Mutating a minibinder against shikimate kinase

The starting design is a helical minibinder of 82 residues that rests its first and fourth helices against its target, shikimate kinase. Nothing here is measured in a lab: the structures are predictions, and each outcome is a computed judgment of the interface.

Target sequence: MADERNNIVLIGMPGAGKSTIGVLLAKQLAKNFVDTDVIIQSVEGRTLQHIVDHEGHLALRAIEERELTQLSLSNHIIATGGSAAYSERAMAALRRNGVIVYLKVGYPTLARRVTNLGSRGIAKAAHQTLADVFAERIPLYEQHADIVIDCDSLNQEQIVESICTALGNHPHRQ

Starting design: DDRRDLIEDQLDFIAKLLRAFGGDDDGPDDAVDVVEDMWANVDDYDSASEFILALAKSFDDDDARWIAKQYLKQLEFARRRQ

In silico complex, binder last:
């Protein structure tokens, strides 16, 4: 039987490029692509921002944990929301069927990219700055990652190439 | 209402993915224009899935159609979780 862990799960901060890199990677590796934020919005029938504004960021994290824990996919690139790593249960479920890849991007680059994303909200407490969120989440991404890709100074093609190289060396591919 | 807000957010996401196939330069420019034209008619569709299916059929570019189809599968997967 083929290795059941044939998914590739992308984690990282908002602005790290998880969805854009994920779709390019899916095309190159002949895998399917999902973004868990799209799944959540479709199941809930509302935007993530609507959930955060009306019920708070912890309510969104609870919905995210539920949906990611129930996710049953194979041969997918799975781009996760930036707060998925808060849930040990969701991360364990994703790891059961996939290799976790952390797209690591430095704070200056993230700050610039998040400003350019416009109104798309970040699931955080109202008092937190982006820098606060960055400092809080980096240890979580590092903890869960099977593979870490340092994306600073790399373009999209180079990031995809780095992921593929790292996957070829990873034990679960063997 | 929530349906329109959701579809608008989803189209912004699709447009982002379309630009990614062009790297740092350009995505398929005509595909982004198709998205904007389809948005103008969003009220003609009963569901997000119906709208995205029509969008996928409107694209001339193979990569744009592939992206729209990946997105449509996510919507259909989510509906089955109801």
């Amino acid at each position: 039987m083929a290795d059941e862990r044939n998914n590739i799960v992308l984690i990282g901060m908002p602005g790290a490029g998880k969805s854009t890199i994920g779709v390019l990677l899916a095309k190159q590796l002949a895998k399917n692509f999902v973004d868990t934020d799209v799944i959540i919005q479709s199941v809930e029938g509302r935007t993530l921002q609507h959930i955060v504004d009306h019920e708070g960021h912890l309510a969104l994290r609870a919905i995210e944990e539920r949906e990611l824990t129930q996710l049953s996919l194979s041969n997918h690139i799975i781009a996760t929301g930036g707060s998925a790593a808060y849930s040990e249960r969701a991360m364990a479920a994703l790891r059961r069927n996939g290799v976790i890849v952390y797209l690591k991007v430095g704070y200056p680059t993230l700050a610039r990219r998040v400003t350019n994303l416009g109104s798309r909200g970040i699931a955080k407490a109202a008092h937190q700055t982006l820098a606060d969120v960055f400092a809080e989440r980096i240890p979580l991404y590092e903890q869960h990652a099977d593979i870490v890709i340092d994306c600073d100074s790399l373009n999209q093609e180079q990031i995809v190439e780095s992921i593929c190289t790292a996957l070829g060396n990873h034990p679960h591919r063997q | 209402d929530d349906r329109r807000d959701l579809i608008e957010d989803q189209l912004d996401f699709i447009a982002k993915l379309l630009r990614a196939f062009g790297g740092d330069d350009d995505g398929p420019d005509d595909a982004v224009d198709v998205v904007e034209d389809m948005w103008a008619n969003v009220d003609d569709y009963d569901s997000a899935s119906e709208f995205i299916l029509a969008l996928a059929k409107s694209f001339d570019d193979d990569d744009a159609r592939w992206i729209a189809k990946q997105y449509l599968k996510q919507l259909e997967f989510a509906r089955r979780r109801q």

Binder helix 1 reaches across two target helices, one carrying S19 and V23, the other V38 and Q41. Binder helix 4 runs from target K27, over the strand from N32 to D35, to the region around E67 and L73. Each design below makes one mutation in the reference, meaning the best design so far, and is compared with it.

L17F changes a helix 1 leucine that sits against target S19 and V23. In simulations of the complex, the variant is predicted to bind less favorably than the reference. No reliable pose emerges, but the rigid phenyl ring may fit here less easily than leucine.

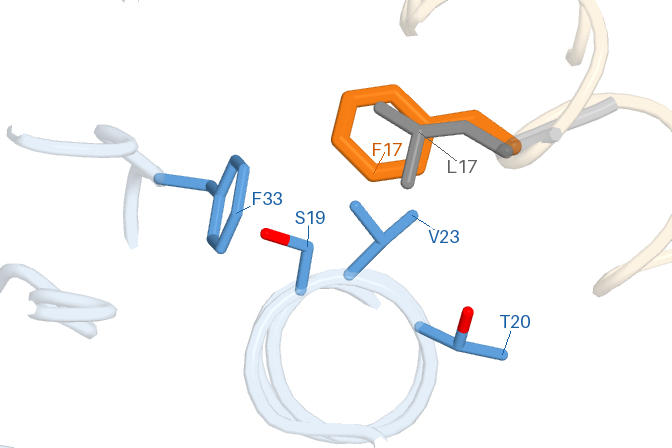
L17F, with the old side chain in gray, the new one in orange, and target S19, T20, V23 and F33 in blue. The close-ups each come from a single predicted structure, whose polar contacts are dashed; the text goes by what most predictions agree on, which may be fewer bonds.

F21D replaces a helix 1 ring that touches target V23, L24 and K27. Swapping in aspartate is predicted to leave a much weaker binder. Its placement is uncertain, and a short, charged group probably cannot cover this largely nonpolar patch, even with a lysine nearby.

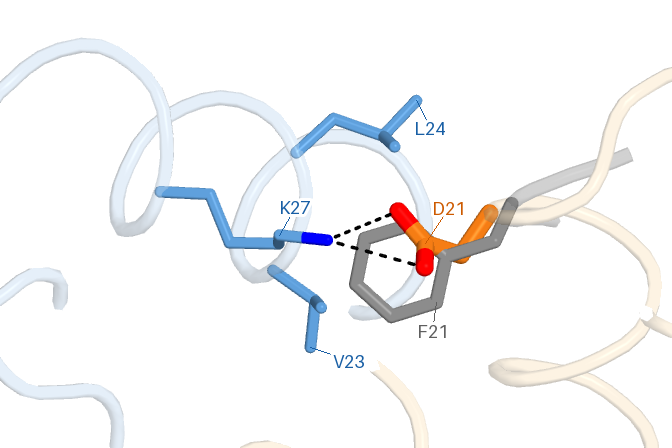
F21D beside target V23, L24 and K27.

K16H alters a helix 1 lysine lying against target T20. The variant is expected to keep about the affinity of the reference. Histidine makes a hydrogen bond to T20, apparently an even trade for the lysine's packing, and the mutation is not kept.

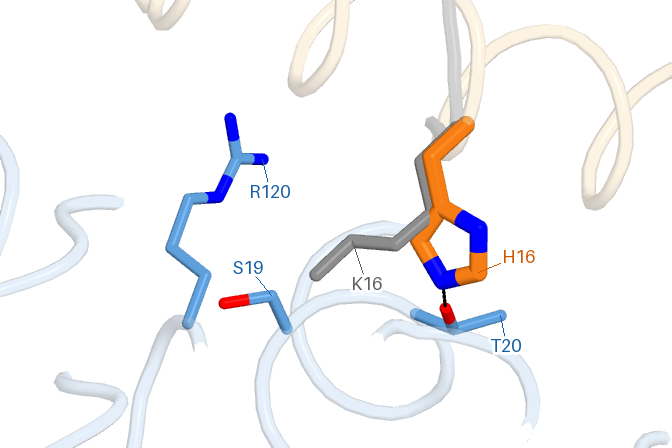
K16H beside target S19, T20 and R120.

L6A shortens a leucine early in helix 1 that meets target Q41 and G45. Against the target, the modelled variant performs far worse than the reference. There is no dependable pose, though a methyl group plausibly leaves empty the space that leucine fills.

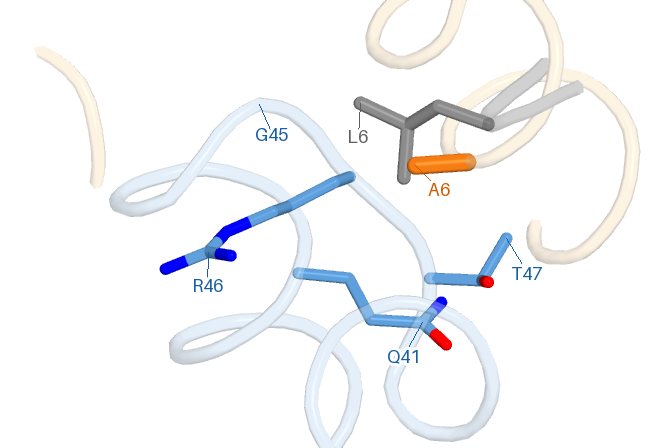
L6A beside target Q41, G45, R46 and T47.

L6M puts methionine in that same spot by target Q41 and G45. The variant is computed to bind less favorably than the reference. Its pose is also unresolved. Since methionine is nonpolar and similar in size, leucine's branched shape may matter.

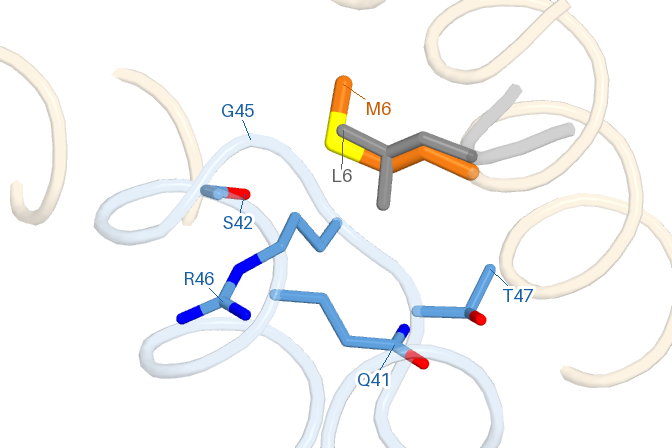
L6M with target Q41, S42, G45, R46 and T47.

K57D reverses a charge on helix 3, at a position with no lasting target contact. The swap is predicted to leave an about equally good binder. D57 also stays clear of the target, which probably explains the tolerance. Binder L6 gains contact with target R46, while binder Q82 loses its hydrogen bond to the backbone of target V43. The reference is unchanged.

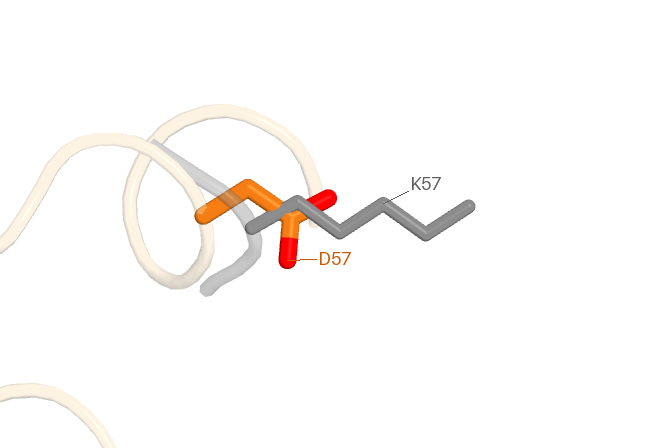
K57D, with no target residue near enough to draw.

F13L removes a helix 1 ring that lies on target S19, D35 and V38. The variant is expected to lose much of its affinity. It cannot be placed with confidence, and leucine is probably too small to bridge these separate parts of the target.

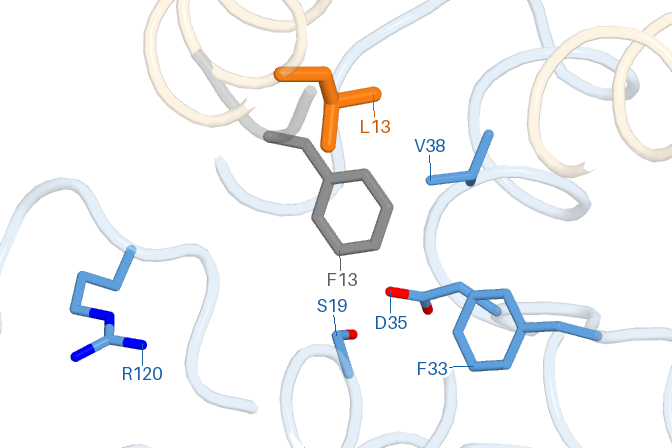
F13L among target S19, F33, D35, V38 and R120.

Q70I changes the binder's helix 4 glutamine that hydrogen-bonds to the backbone of target F33. In the prediction, the variant performs worse than the reference. Its contacts are uncertain, but an isoleucine side chain cannot make that bond, which is a likely cost.

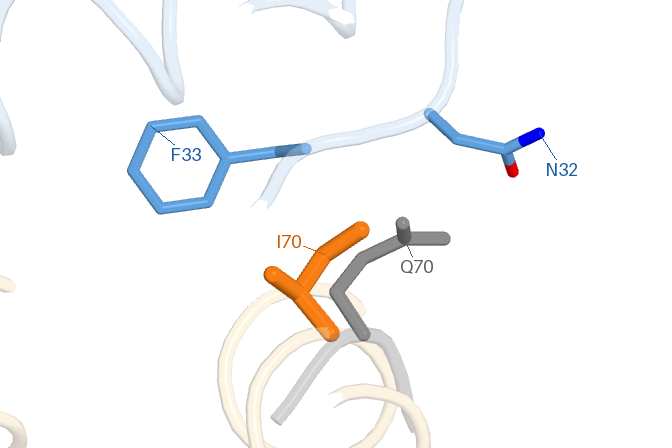
Binder Q70I beside target N32 and F33.

L6E puts a charge where leucine touches target Q41 and G45. In the simulated complex, the variant is predicted to bind far less favorably than the reference. No trustworthy pose results. Taken with alanine and methionine, glutamate suggests that this position depends on nonpolar bulk of a particular shape.

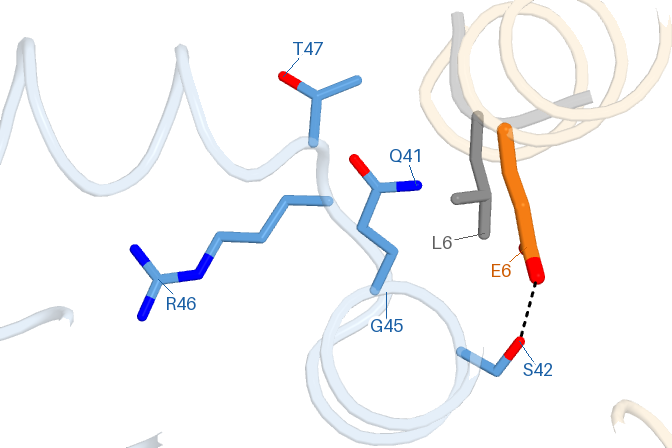
L6E with target Q41, S42, G45, R46 and T47.

Q74F replaces a helix 4 glutamine that rests on target V34 and V38 and hydrogen-bonds to the backbone of D35. Phenylalanine is predicted to make this a much weaker binder. The model finds no convincing arrangement, perhaps because the broad, stiff ring crowds the site while also giving up the bond.

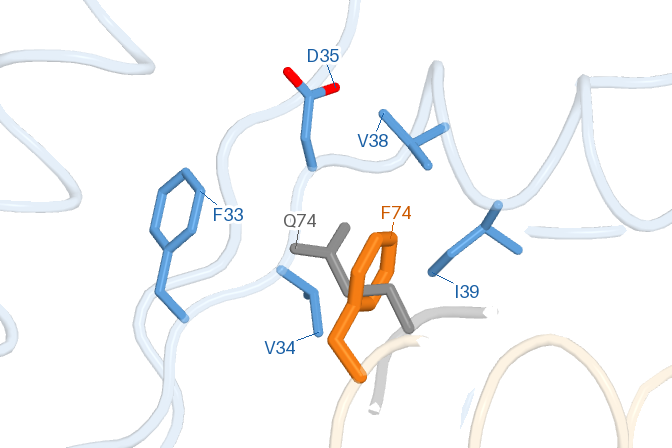
Q74F among target F33, V34, D35, V38 and I39.

L17Y changes the helix 1 leucine against target S19 and V23. The variant is predicted to gain affinity and becomes the reference. Tyrosine keeps both contacts, reaches target F33 and hydrogen-bonds to target D35. Because phenylalanine fares worse here, the hydroxyl is the likely source of the gain. Elsewhere, binder L6 shifts from target Q41 to R46, binder F13 picks up target D37, and binder Q70 adds a hydrogen bond to target N32.

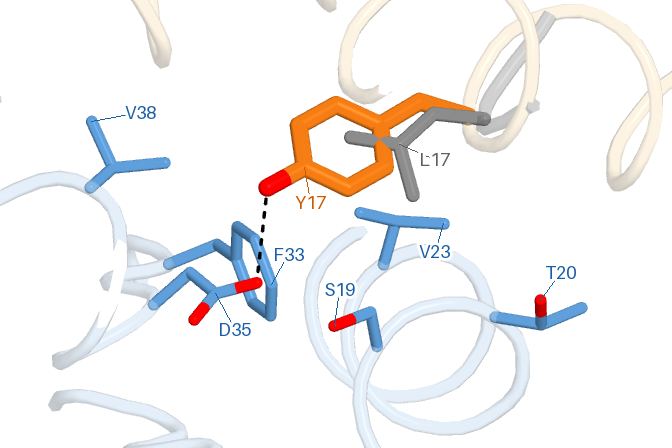
L17Y among target S19, T20, V23, F33, D35 and V38.

Q74M changes the helix 4 glutamine that meets target V34, V38 and the D35 backbone. The modelled variant, which also carries Y17, performs far better than the reference and replaces it. Methionine lies against target F33, V34, D35, V38 and I39. A flexible nonpolar chain can probably mold itself to this surface as phenylalanine cannot, more than repaying the lost hydrogen bond, although phenylalanine was tried only without Y17. Binder R81 also gains a hydrogen bond to the backbone of target Q70 and loses its packing against target E67.

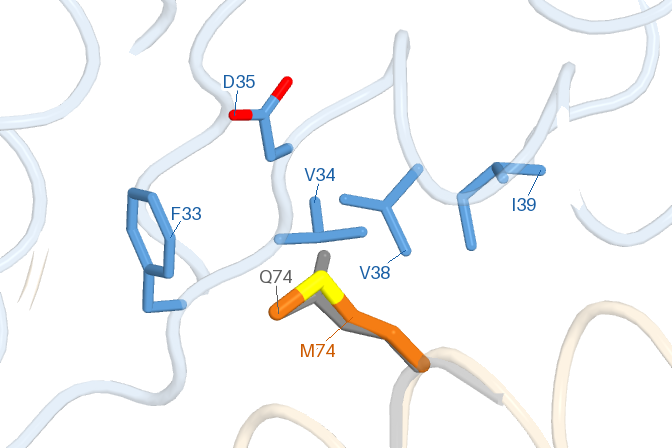
Q74M among target F33, V34, D35, V38 and I39.

F51A trims a helix 3 ring that has no regular contact with the target. The variant is computed to bind about as favorably as the reference. Alanine is likewise off the interface. Binder L6 regains target Q41 and binder Q10 hydrogen-bonds to target S42, with no evident benefit, so F51 stays.

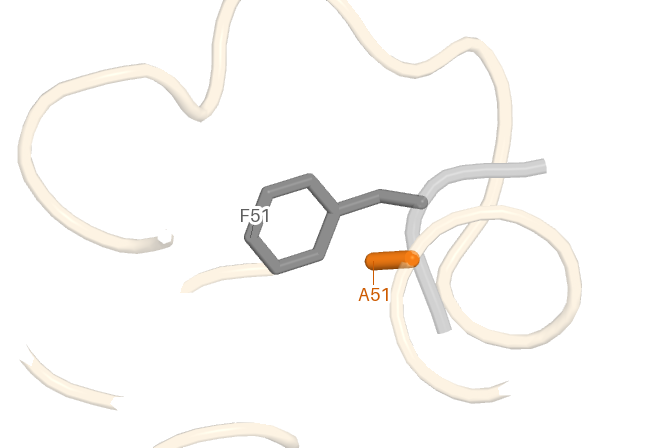
F51A, with no target residue within drawing range.

D9Y changes a helix 1 aspartate that hydrogen-bonds to target Q41 and touches T47. Swapping in tyrosine is expected to leave a weaker binder. The ring touches both residues but loses the bond, which may account for the decline. Helix 4 contacts change too: binder K73 leaves target N32 for H76 and the F33 backbone, binder F77 loses target L73, and binder R81 loses its bond to the backbone of target E67.

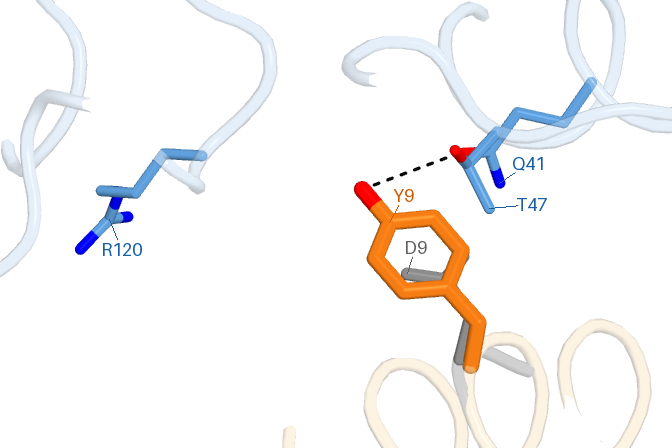
D9Y beside target Q41, T47 and R120.

L53Q puts a polar residue in place of a helix 3 leucine that does not engage the target. The variant is predicted to roughly keep the reference's affinity. Glutamine finds no target partner either, consistent with a position that matters little to the interface, and it is not carried forward.

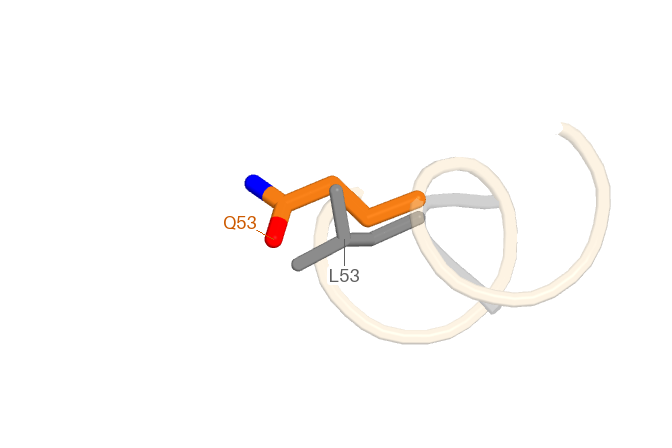
L53Q, with no target residue close enough to show.

A54Y enlarges the next residue on helix 3, also without a stable target contact. By computation, the variant performs far worse than the reference. Tyrosine remains off the target, and binder L6 regains target Q41, so the contacts do not explain the loss. One possibility is that the large ring disturbs the binder's own packing.

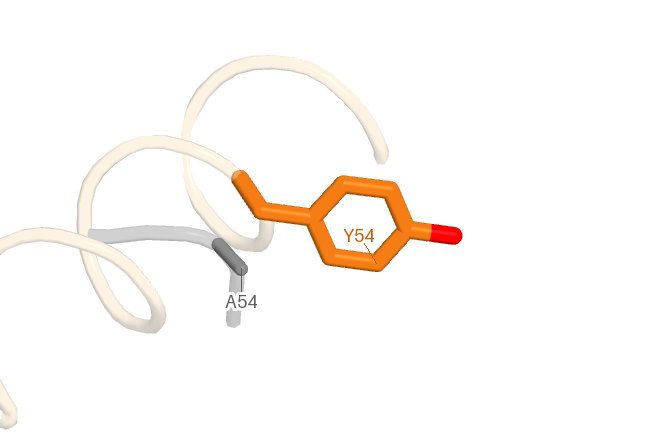
A54Y, with no target residue near enough to appear.

Y17K replaces the tyrosine that lies against target S19, V23, F33 and D35 and hydrogen-bonds to D35. In the modelled complex, the variant binds far less favorably than the reference. Its pose is unreliable. Lysine could in principle pair with D35, but the results at this position suggest that a ring and a hydroxyl together suit the site best.

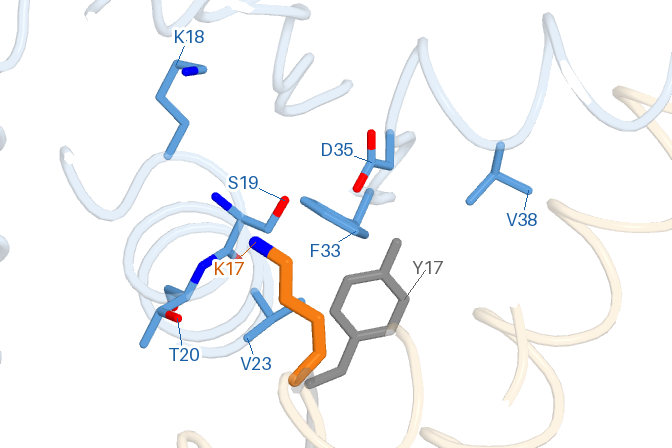
Y17K laid onto the earlier design's pose, with target K18, S19, T20, V23, F33, D35 and V38.

F77Y adds a hydroxyl to a helix 4 ring nestled against target I39, L71 and L73. The swap is predicted to give an about equally good binder. Tyrosine keeps those contacts and hydrogen-bonds to the backbone of target S72, while binder R81 loses its bonds to the backbones of target E67 and Q70. These changes may cancel, and F77 is retained.

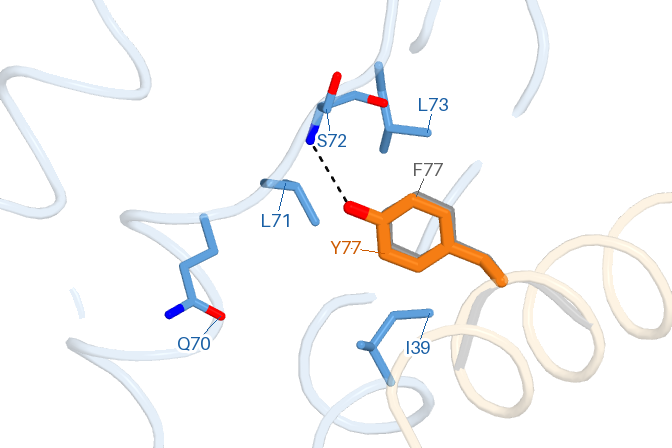
F77Y beside target I39, Q70, L71, S72 and L73.

The best design overall carries L17Y and Q74M. It is predicted to bind far better than the starting design, and its interface is modelled with confidence.

Final design: DDRRDLIEDQLDFIAKYLRAFGGDDDGPDDAVDVVEDMWANVDDYDSASEFILALAKSFDDDDARWIAKQYLKMLEFARRRQ

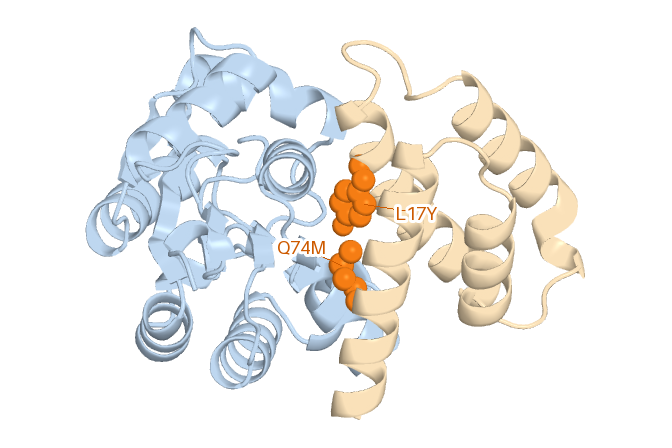
The final complex, with the target in pale blue, the binder in pale orange, and binder Y17 and M74 as orange spheres.

For this target, the predictions favor close packing around the strand from F33 to D35 and its neighboring helices. At binder position 74 they favor flexible, nonpolar methionine, and at position 17 a tyrosine whose ring covers target V23 and F33 while its hydroxyl reaches D35. They favor keeping the aromatic rings of binder F13 and F21 and the hydrogen-bonding side chains of binder D9 and Q70. Leucine is preferred at binder position 6, though it was varied only in the starting design and is not among the final steady contacts. Binder position 77 accepts phenylalanine or tyrosine, and 16 accepts lysine or histidine. Binder D63 and R81 form salt bridges with target K27 and E67, and binder W66 and Y71 add packing, but none of these four was varied.

The predictions disfavor shrinking binder residues 6 or 13, introducing the charges tried at 6, 17 or 21, putting phenylalanine at 17 or 74, and giving up the hydrogen bonds at 9 or 70. The helix 3 mutations bring no predicted gain, and position 54 is best kept small even though it lies away from the target.